# Mutating a minibinder against a putative thiol-disulfide interchange protein

The surface this binder covers is a largely nonpolar patch made of a strand, a neighbouring helix and nearby loops. It belongs to a putative thiol-disulfide interchange redox-active center transmembrane protein from Rhodospirillales.

Target sequence, possibly a single domain: MTAGGSTIDFQRLRGRVVLINFWATWCVPCVYEMPLLDRLQAKLKGTKATILPIAVDDGGKSNVEAFYKQHDLTHLAVIVDPDQQVGYFDANNPGGGIFPLYALPITYAIDPNGLIVGYIPGAAPWDSPSAMTLISYLKSH

Starting binder, 65 residues: MKLFIVAEFFDEGGLKEKREEIVPFTLDNFEETVKYYSKKYKKEFEKLKKENGKDFYILKIFIKN

Folding the sequences together gives this model.
């Protein structure tokens, strides 16, 4: 059993570029970029890169699943972290989280060795050619 | 105590600009300092996006020493 009904196994993600995207259904710029991320995930099928979109909504997984159905998101996994087991907002009350959430959306970039390269605050043009170039850069860092 | 701040800016041709700075902070103002520089580089990115066609940036802020 995992927090929010999903399990993230970072050991199995070694050898891959991982984009850990923190978002919420009530976050307007997050909603705008979710379809872009879904298209990027489709392009990444069969590659050594993947997106982990972690919803921070207080509600259960079903609320996020309804959002996916409403917005026709078919490639991204449904992952929730309502109890701050992965990300946290307040450094004085982080719960079990390891990724500080300075903004929403925020995307942490993880290289194939499992190292945090950095983060991308705010919405981004994830379905553009620049996204693939960024991923190629992360593969060598 | 010092923060090491790196901002890397990208277009479809790859990494095009890198900015580095080291800034002082105290334990009392650590979170505020991180938020300040995160906001600073977000503003810088919006400018580069409009004027220079950058699409992405990666920000890294960590403690030195």
């Amino acid at each position: 059993m995992t927090a929010g009904g999903s399990t993230i196994d970072f050991q199995r993600l070694r050898g891959r570029v991982v984009l850990i995207n923190f978002w919420a259904t009530w976050c307007v710029p997050c909603v705008y970029e979710m379809p872009l991320l879904d298209r990027l995930q489709a392009k990444l099928k069969g590659t050594k890169a993947t997106i982990l979109p972690i919803a921070v909504d207080d509600g259960g997984k079903s609320n996020v699943e309804a959002f996916y159905k409403q917005h026709d998101l078919t490639h991204l996994a449904v992952i929730v972290d309502p109890d701050q087991q992965v990300g946290y907002f307040d450094a004085n009350n982080p719960g079990g989280g390891i990724f500080p959430l300075y903004a929403l959306p925020i995307t942490y970039a993880i290289d194939p060795n499992g190292l945090i390269v950095g983060y991308i605050p705010g919405a981004a043009p994830w379905d553009s050619p620049s996204a693939m170039t960024l991923i190629s850069y992360l593969k060598s860092h | 105590m010092k923060l090491f701040i790196v901002a890397e800016f990208f277009d479809e041709g790859g990494l095009k600009e890198k900015r580095e700075e080291i800034v002082p902070f105290t334990l009392d103002n650590f979170e505020e300092t991180v938020k300040y520089y995160s906001k600073k580089y977000k503003k810088e990115f919006e400018k580069l996006k409009k004027e220079n066609g950058k699409d992405f940036y990666i920000l890294k802020i960590f403690i030195k020493n």

All structures and effects on binding here come from computation, not experiment. Residues numbered up to 65 below are the binder's, and higher numbers are the target's.

At the start, the binder's third strand lies along the target from D55 to K60. Its first strand and the following loop meet the target helix, while its own helix reaches target Y102. This design is the current lead until a mutant displaces it.

## 1. Positions 15 and 59

Changing L to Y at position 15 and L to M at position 59 makes the modelled interaction weaker. In the current lead, loop residue L15 rests on target Y137, and L59 lies against target Y119, their backbones hydrogen bonded. The mutant cannot be placed reliably, so neither mutation can be singled out.

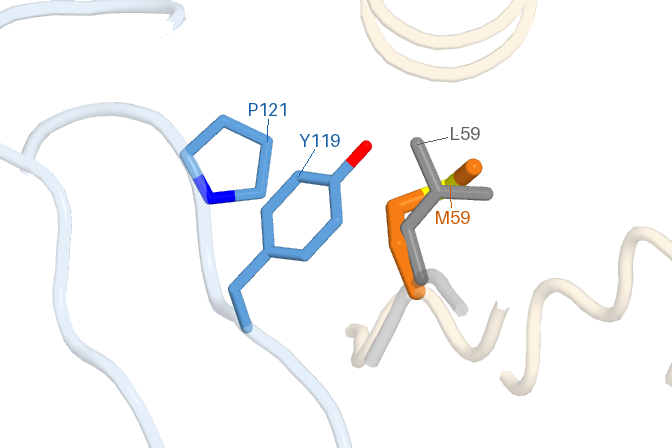
L to M at position 59 beside target Y119 and P121, with the old side chain gray, the new one orange and target residues blue. Only one of the repeated predictions is pictured each time, with dashes for its possible hydrogen bonds; a bond that most other predictions lack is treated as absent in the text.

## 2. Position 42

With K to M at position 42, the prediction stays about level. The lysine, on the binder helix, has no lasting contact, whereas methionine reaches target A103, P121 and G122. Other helix contacts appear too, but D55 loses its hold on target S130, which may offset them. The mutation is not kept.

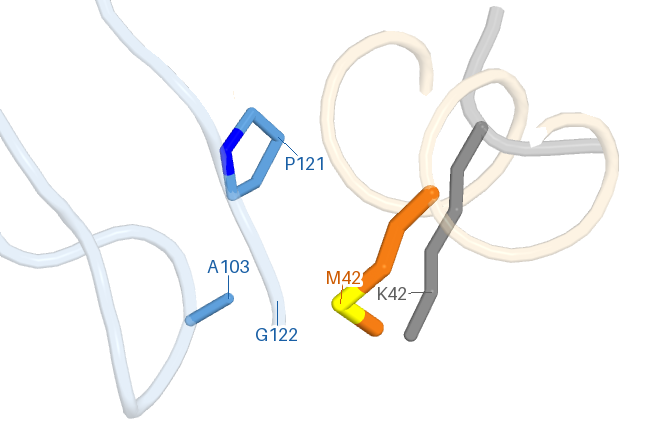
K to M at position 42, with target A103, P121 and G122.

## 3. Position 55

D to S at position 55 comes out far behind in the prediction. The aspartate sits against target P125 and hydrogen bonds to target S130; with serine, no dependable binding arrangement emerges. Serine is shorter and neutral, so reach, charge or both may matter here.

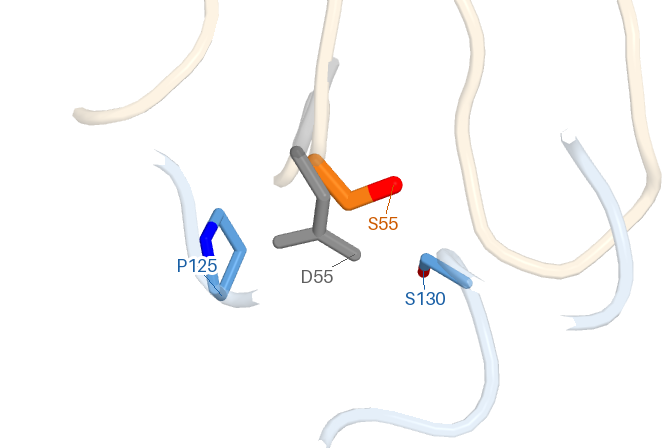
D to S at position 55, overlaid on the earlier design's pose, with target P125 and S130.

## 4. Position 56

The modelled interaction gets much weaker with F to K at position 56. The phenylalanine nestles among target A124, P125, W126, S130, A131 and L134. The mutant's placement is uncertain, but lysine would bring a charge into this mostly nonpolar pocket, probably at a high cost in lost hydration.

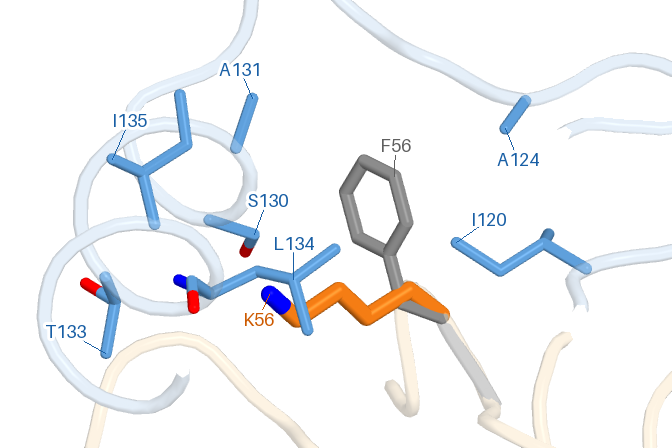
F to K at position 56 on the earlier design's pose, with target residues including I120, A124, A131 and L134.

## 5. Positions 55 and 59

Together, D to Q at position 55 and L to V at position 59 fall far behind in the prediction. No trustworthy complex results. Glutamine removes the charge beside target S130, and valine shortens the side chain facing target Y119. The serine result casts suspicion on position 55, though either mutation could contribute.

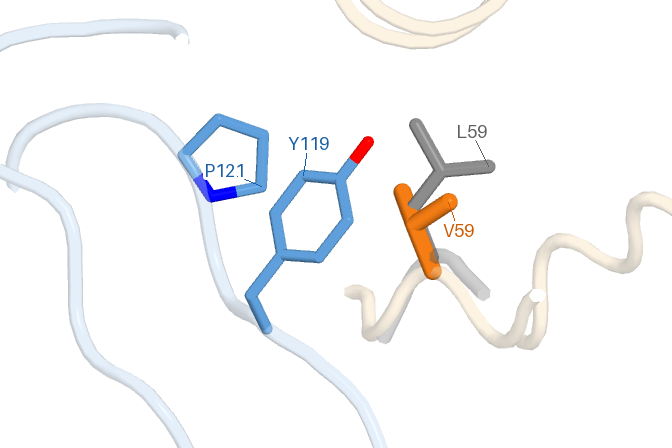
L to V at position 59, with target Y119 and P121.

## 6. Positions 15 and 54

L to V at position 15 with K to Y at position 54 comes out ahead in the prediction and becomes the current lead. V15 still touches target Y137, and position 54 has no persistent contact before or after, so local contacts do not explain the gain. Elsewhere, S38 gains a hydrogen bond to target Y119 and Y57 to the backbone of target P121. L59 also reaches P121, while I58 leaves target L134.

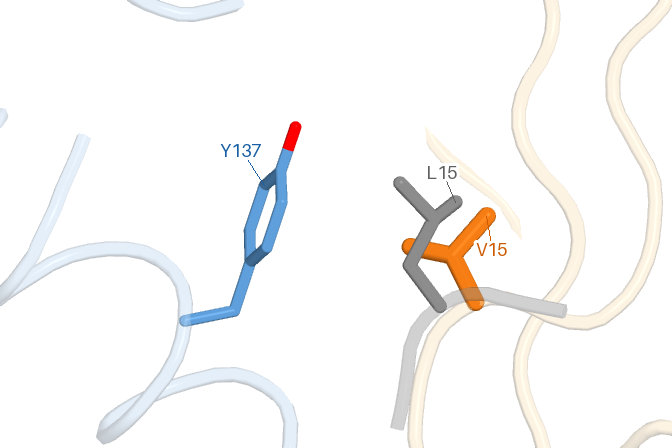
L to V at position 15, with target Y137.

## 7. Positions 11 and 58

After D to E at position 11 and I to E at position 58, the modelled interaction is far weaker. D11 only grazes target S130 and T133, while I58 covers target G118 and I120. The mutant has no reliable pose. A carboxylate on that nonpolar stretch seems the likelier cause, but the mutations are not tested separately.

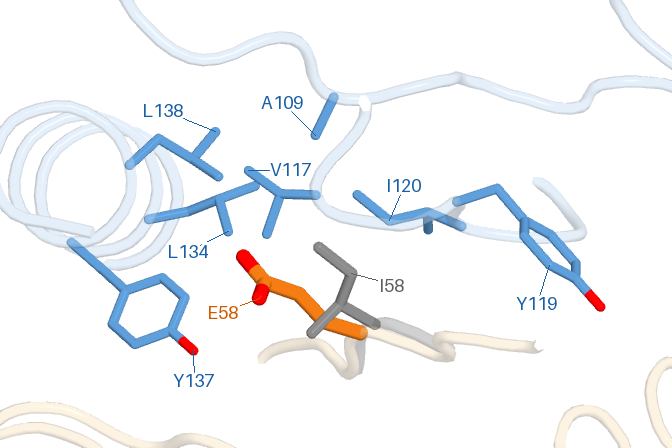
I to E at position 58 on the earlier design's pose, with target residues including V117, I120, L134 and L138.

## 8. Position 56

F to Y at position 56 weakens the modelled interaction. Tyrosine meets target I120 and hydrogen bonds to the backbone of target S130 and L134, but gives up A124, P125, W126 and A131. Binder E12 and Y57 also lose hydrogen bonds. The hydroxyl appears to shift the ring, and its new bonds may not repay the lost fit.

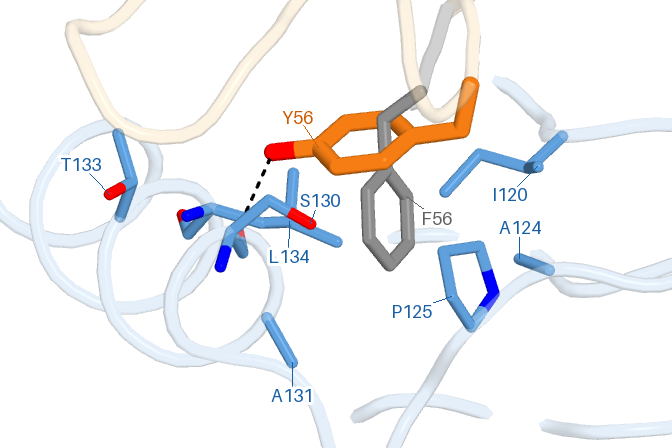
F to Y at position 56, with target residues including I120, P125, S130 and L134.

## 9. Position 59

The mutant with L to H at position 59 comes out behind in the prediction. Histidine keeps the backbone pairing with target Y119 and adds a hydrogen bond to that residue. However, it no longer touches target P121, and Y57 loses its bond there. Nonpolar contact with the proline may be worth more than the added polar bond.

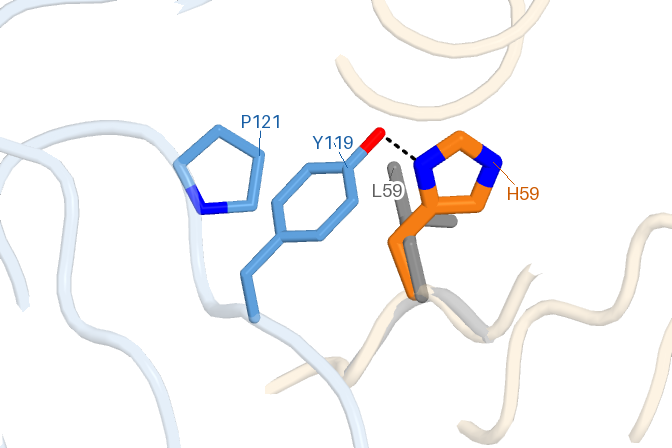
L to H at position 59, with target Y119 and P121.

## 10. Positions 8 and 10

E to I at position 8 and F to L at position 10 leave the prediction essentially unchanged. I8 trades a hydrogen bond to target Y137 for nonpolar contact, and L10 covers target L134 and Y137 as phenylalanine does. On the third strand, I58 gains contacts while Y57, L59 and K60 lose some. Neither mutation is carried forward.

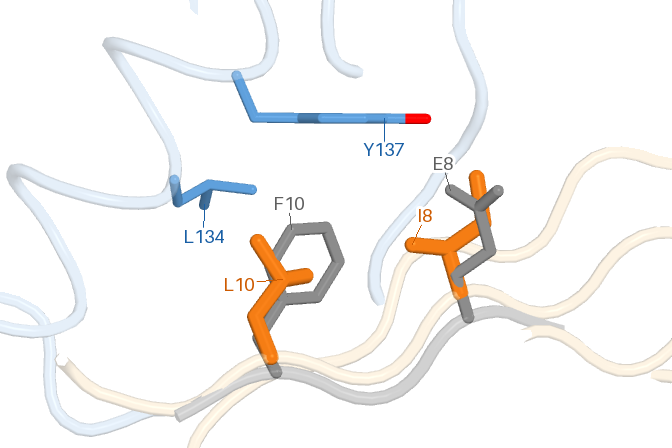
E to I at position 8 and F to L at position 10, with target L134 and Y137.

## 11. Position 59

With L to I at position 59, the modelled interaction gets stronger, and this mutant becomes the current lead. Isoleucine keeps the backbone pairing and the same partners, target Y119 and P121, so the contacts offer no explanation. Its branched beta carbon generally suits strands and may steady this one. Valine shares that feature, but its only test includes a mutation at position 55.

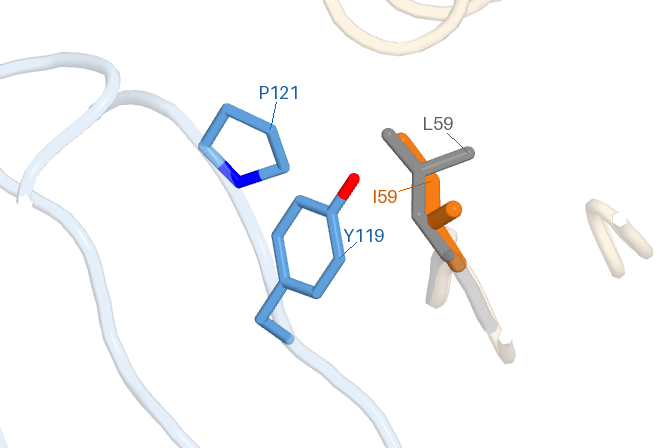
L to I at position 59, with target Y119 and P121.

## 12. Position 31

E to F at position 31 moves ahead in the prediction and is kept. On the binder helix, glutamate hydrogen bonds to target Y88 and Y102 and touches A91. Phenylalanine instead lies against all of these and target P100. A nonpolar ring plausibly suits these tyrosine and proline rings, and it removes a negative charge that sits near target D90 in the starting design.

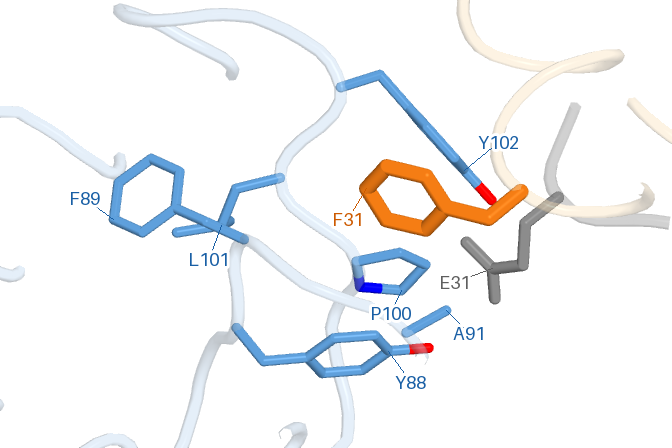
E to F at position 31, with target Y88, F89, A91, P100, L101 and Y102.

## 13. Positions 42 and 57

Combining K to M at position 42 with Y to L at position 57 strengthens the modelled interaction, and both join the current lead. Where lysine only brushes target P121 and G122, methionine settles on A103 and P121. L57 stays against P121 without tyrosine's hydrogen bond, and D55 adds contact with target S130. M42 alone is neutral in mutant 2, so the gain may come from L57, the pairing or the changed background.

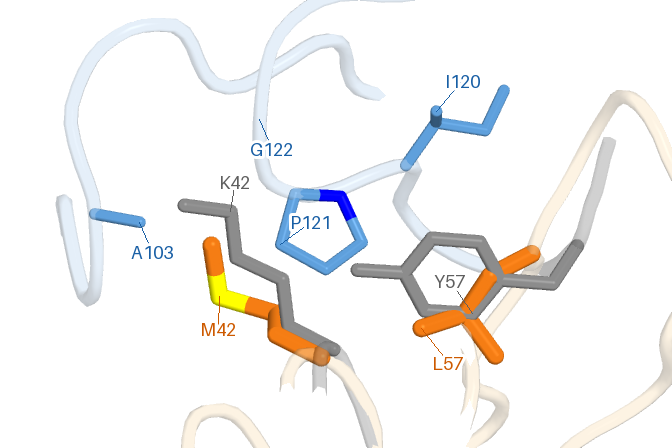
K to M at position 42 and Y to L at position 57, with target A103, I120, P121 and G122.

## 14. Positions 38, 58 and 64

S to T at position 38, I to L at position 58 and K to L at position 64 come out ahead in the prediction, and all are kept. T38 preserves the hydrogen bond to target Y119 and, with its extra methyl group, fits against Y102, Y119 and P121. L58 retains target G118 and I120 and extends to Y119 and Y137. Position 64 has no steady contact either way. Fuller packing probably helps, though no single mutation is isolated.

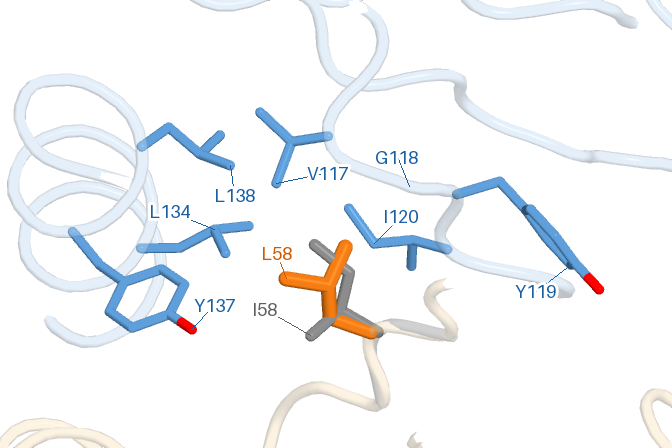
I to L at position 58, with target residues including G118, Y119, I120 and Y137.

## 15. Position 56

F to E at position 56 leaves the modelled interaction far weaker. The ring that fills the pocket between target P125, W126 and L134 is gone, and the binder cannot be positioned with confidence. Since lysine fares similarly, the pocket seems to disfavor either charge.

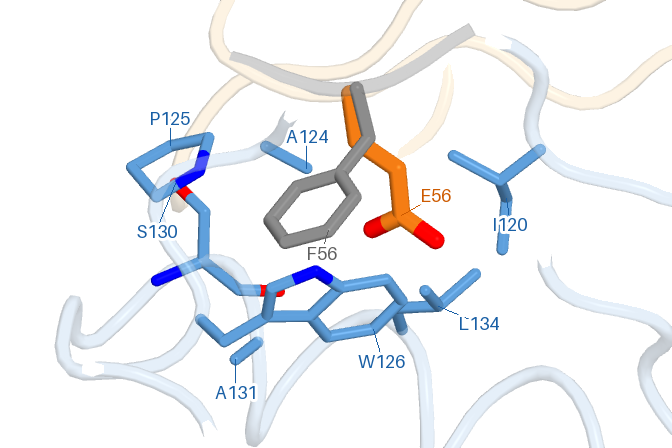
F to E at position 56 on the earlier design's pose, with target residues including P125, W126 and L134.

## 16. Position 12

E to M at position 12 makes no clear difference to the prediction and is set aside. Both loop residues lean on target P129 and hydrogen bond through their backbone to target S130 and T133. Those bonds need no particular side chain, which may explain the tolerance.

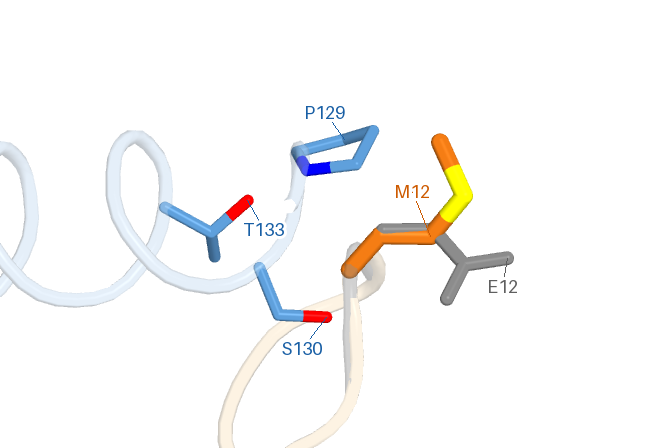
E to M at position 12, with target P129, S130 and T133.

## 17. Positions 31 and 39

The mutant with F to I at position 31 and K to E at position 39 roughly ties in the prediction, so the current lead stays. Isoleucine holds target A91, P100 and Y102 but misses Y88 and F89. E39 loses lysine's faint contact with target Y102 and A103. An aromatic ring appears dispensable at position 31, at least in this pairing.

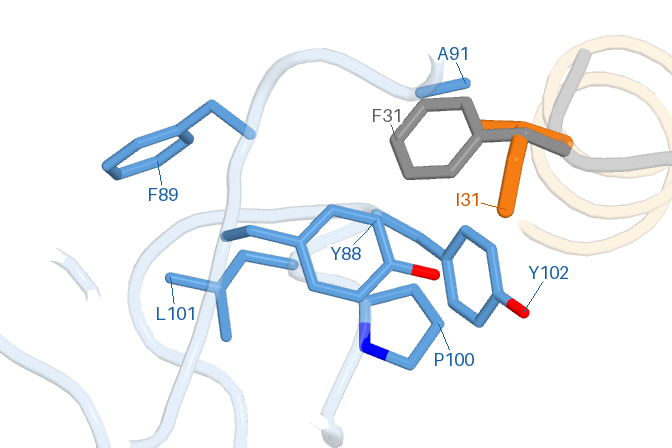
F to I at position 31, with target Y88, F89, A91, P100, L101 and Y102.

## 18. Positions 39, 55 and 61

With K to E at position 39, D to E at position 55 and I to V at position 61, the modelled interaction holds about steady, and none is kept. E55 reproduces aspartate's contact with target P125 and its hydrogen bond to S130. E39 drops a marginal contact, position 61 still skims target Y119, and K35 gains a bond to the backbone of target Y102. Set beside serine and glutamine, glutamate suggests that a carboxylate matters more than length at position 55.

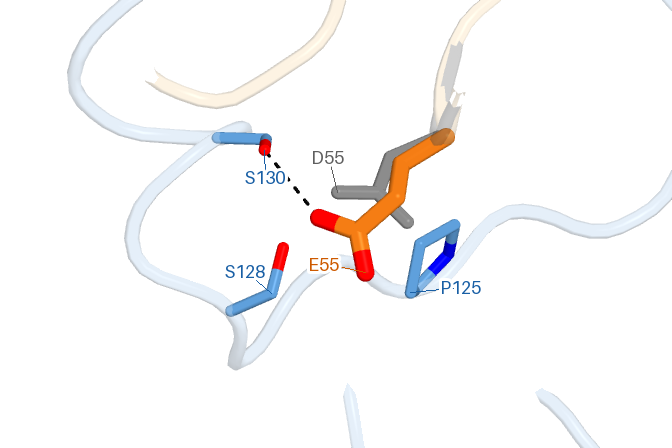
D to E at position 55, with target P125, S128 and S130.

## The resulting design

Mutant 14 is the best overall, far ahead of the start in the prediction and with a confidently modelled interface. Its new residues are V15, F31, T38, M42, Y54, L57, L58, I59 and L64.

Final sequence: MKLFIVAEFFDEGGVKEKREEIVPFTLDNFFETVKYYTKKYMKEFEKLKKENGYDFLLIKIFILN

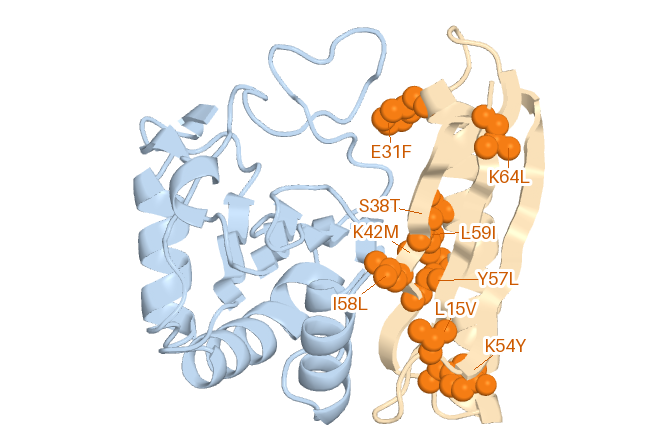
The whole final complex, with the target pale blue, the binder pale orange and side chains that differ from the start as orange spheres.

## What this target wants from a binder

The predictions favor a mostly nonpolar binder strand paired with the backbone of target Y119. Along it, they prefer an acidic residue at 55 beside target S130, phenylalanine at 56 in the adjoining pocket, and isoleucine at 59. Leucines at 57 and 58 fit well, though both arrive with other mutations.

On the binder helix, the models favor a hydrophobic residue at 31 against target P100 and Y102. T38 and M42 extend the packing around target P121, with gains seen only in combinations. Positions 8, 10 and 12 meet the target helix and tolerate the nonpolar replacements tried.

The predictions argue against a charge or a ring hydroxyl at 56, loss of the carboxylate at 55, histidine at 59 and, less certainly, a charge at 58. They also discourage trading close nonpolar fit in the central strand for extra hydrogen bonds.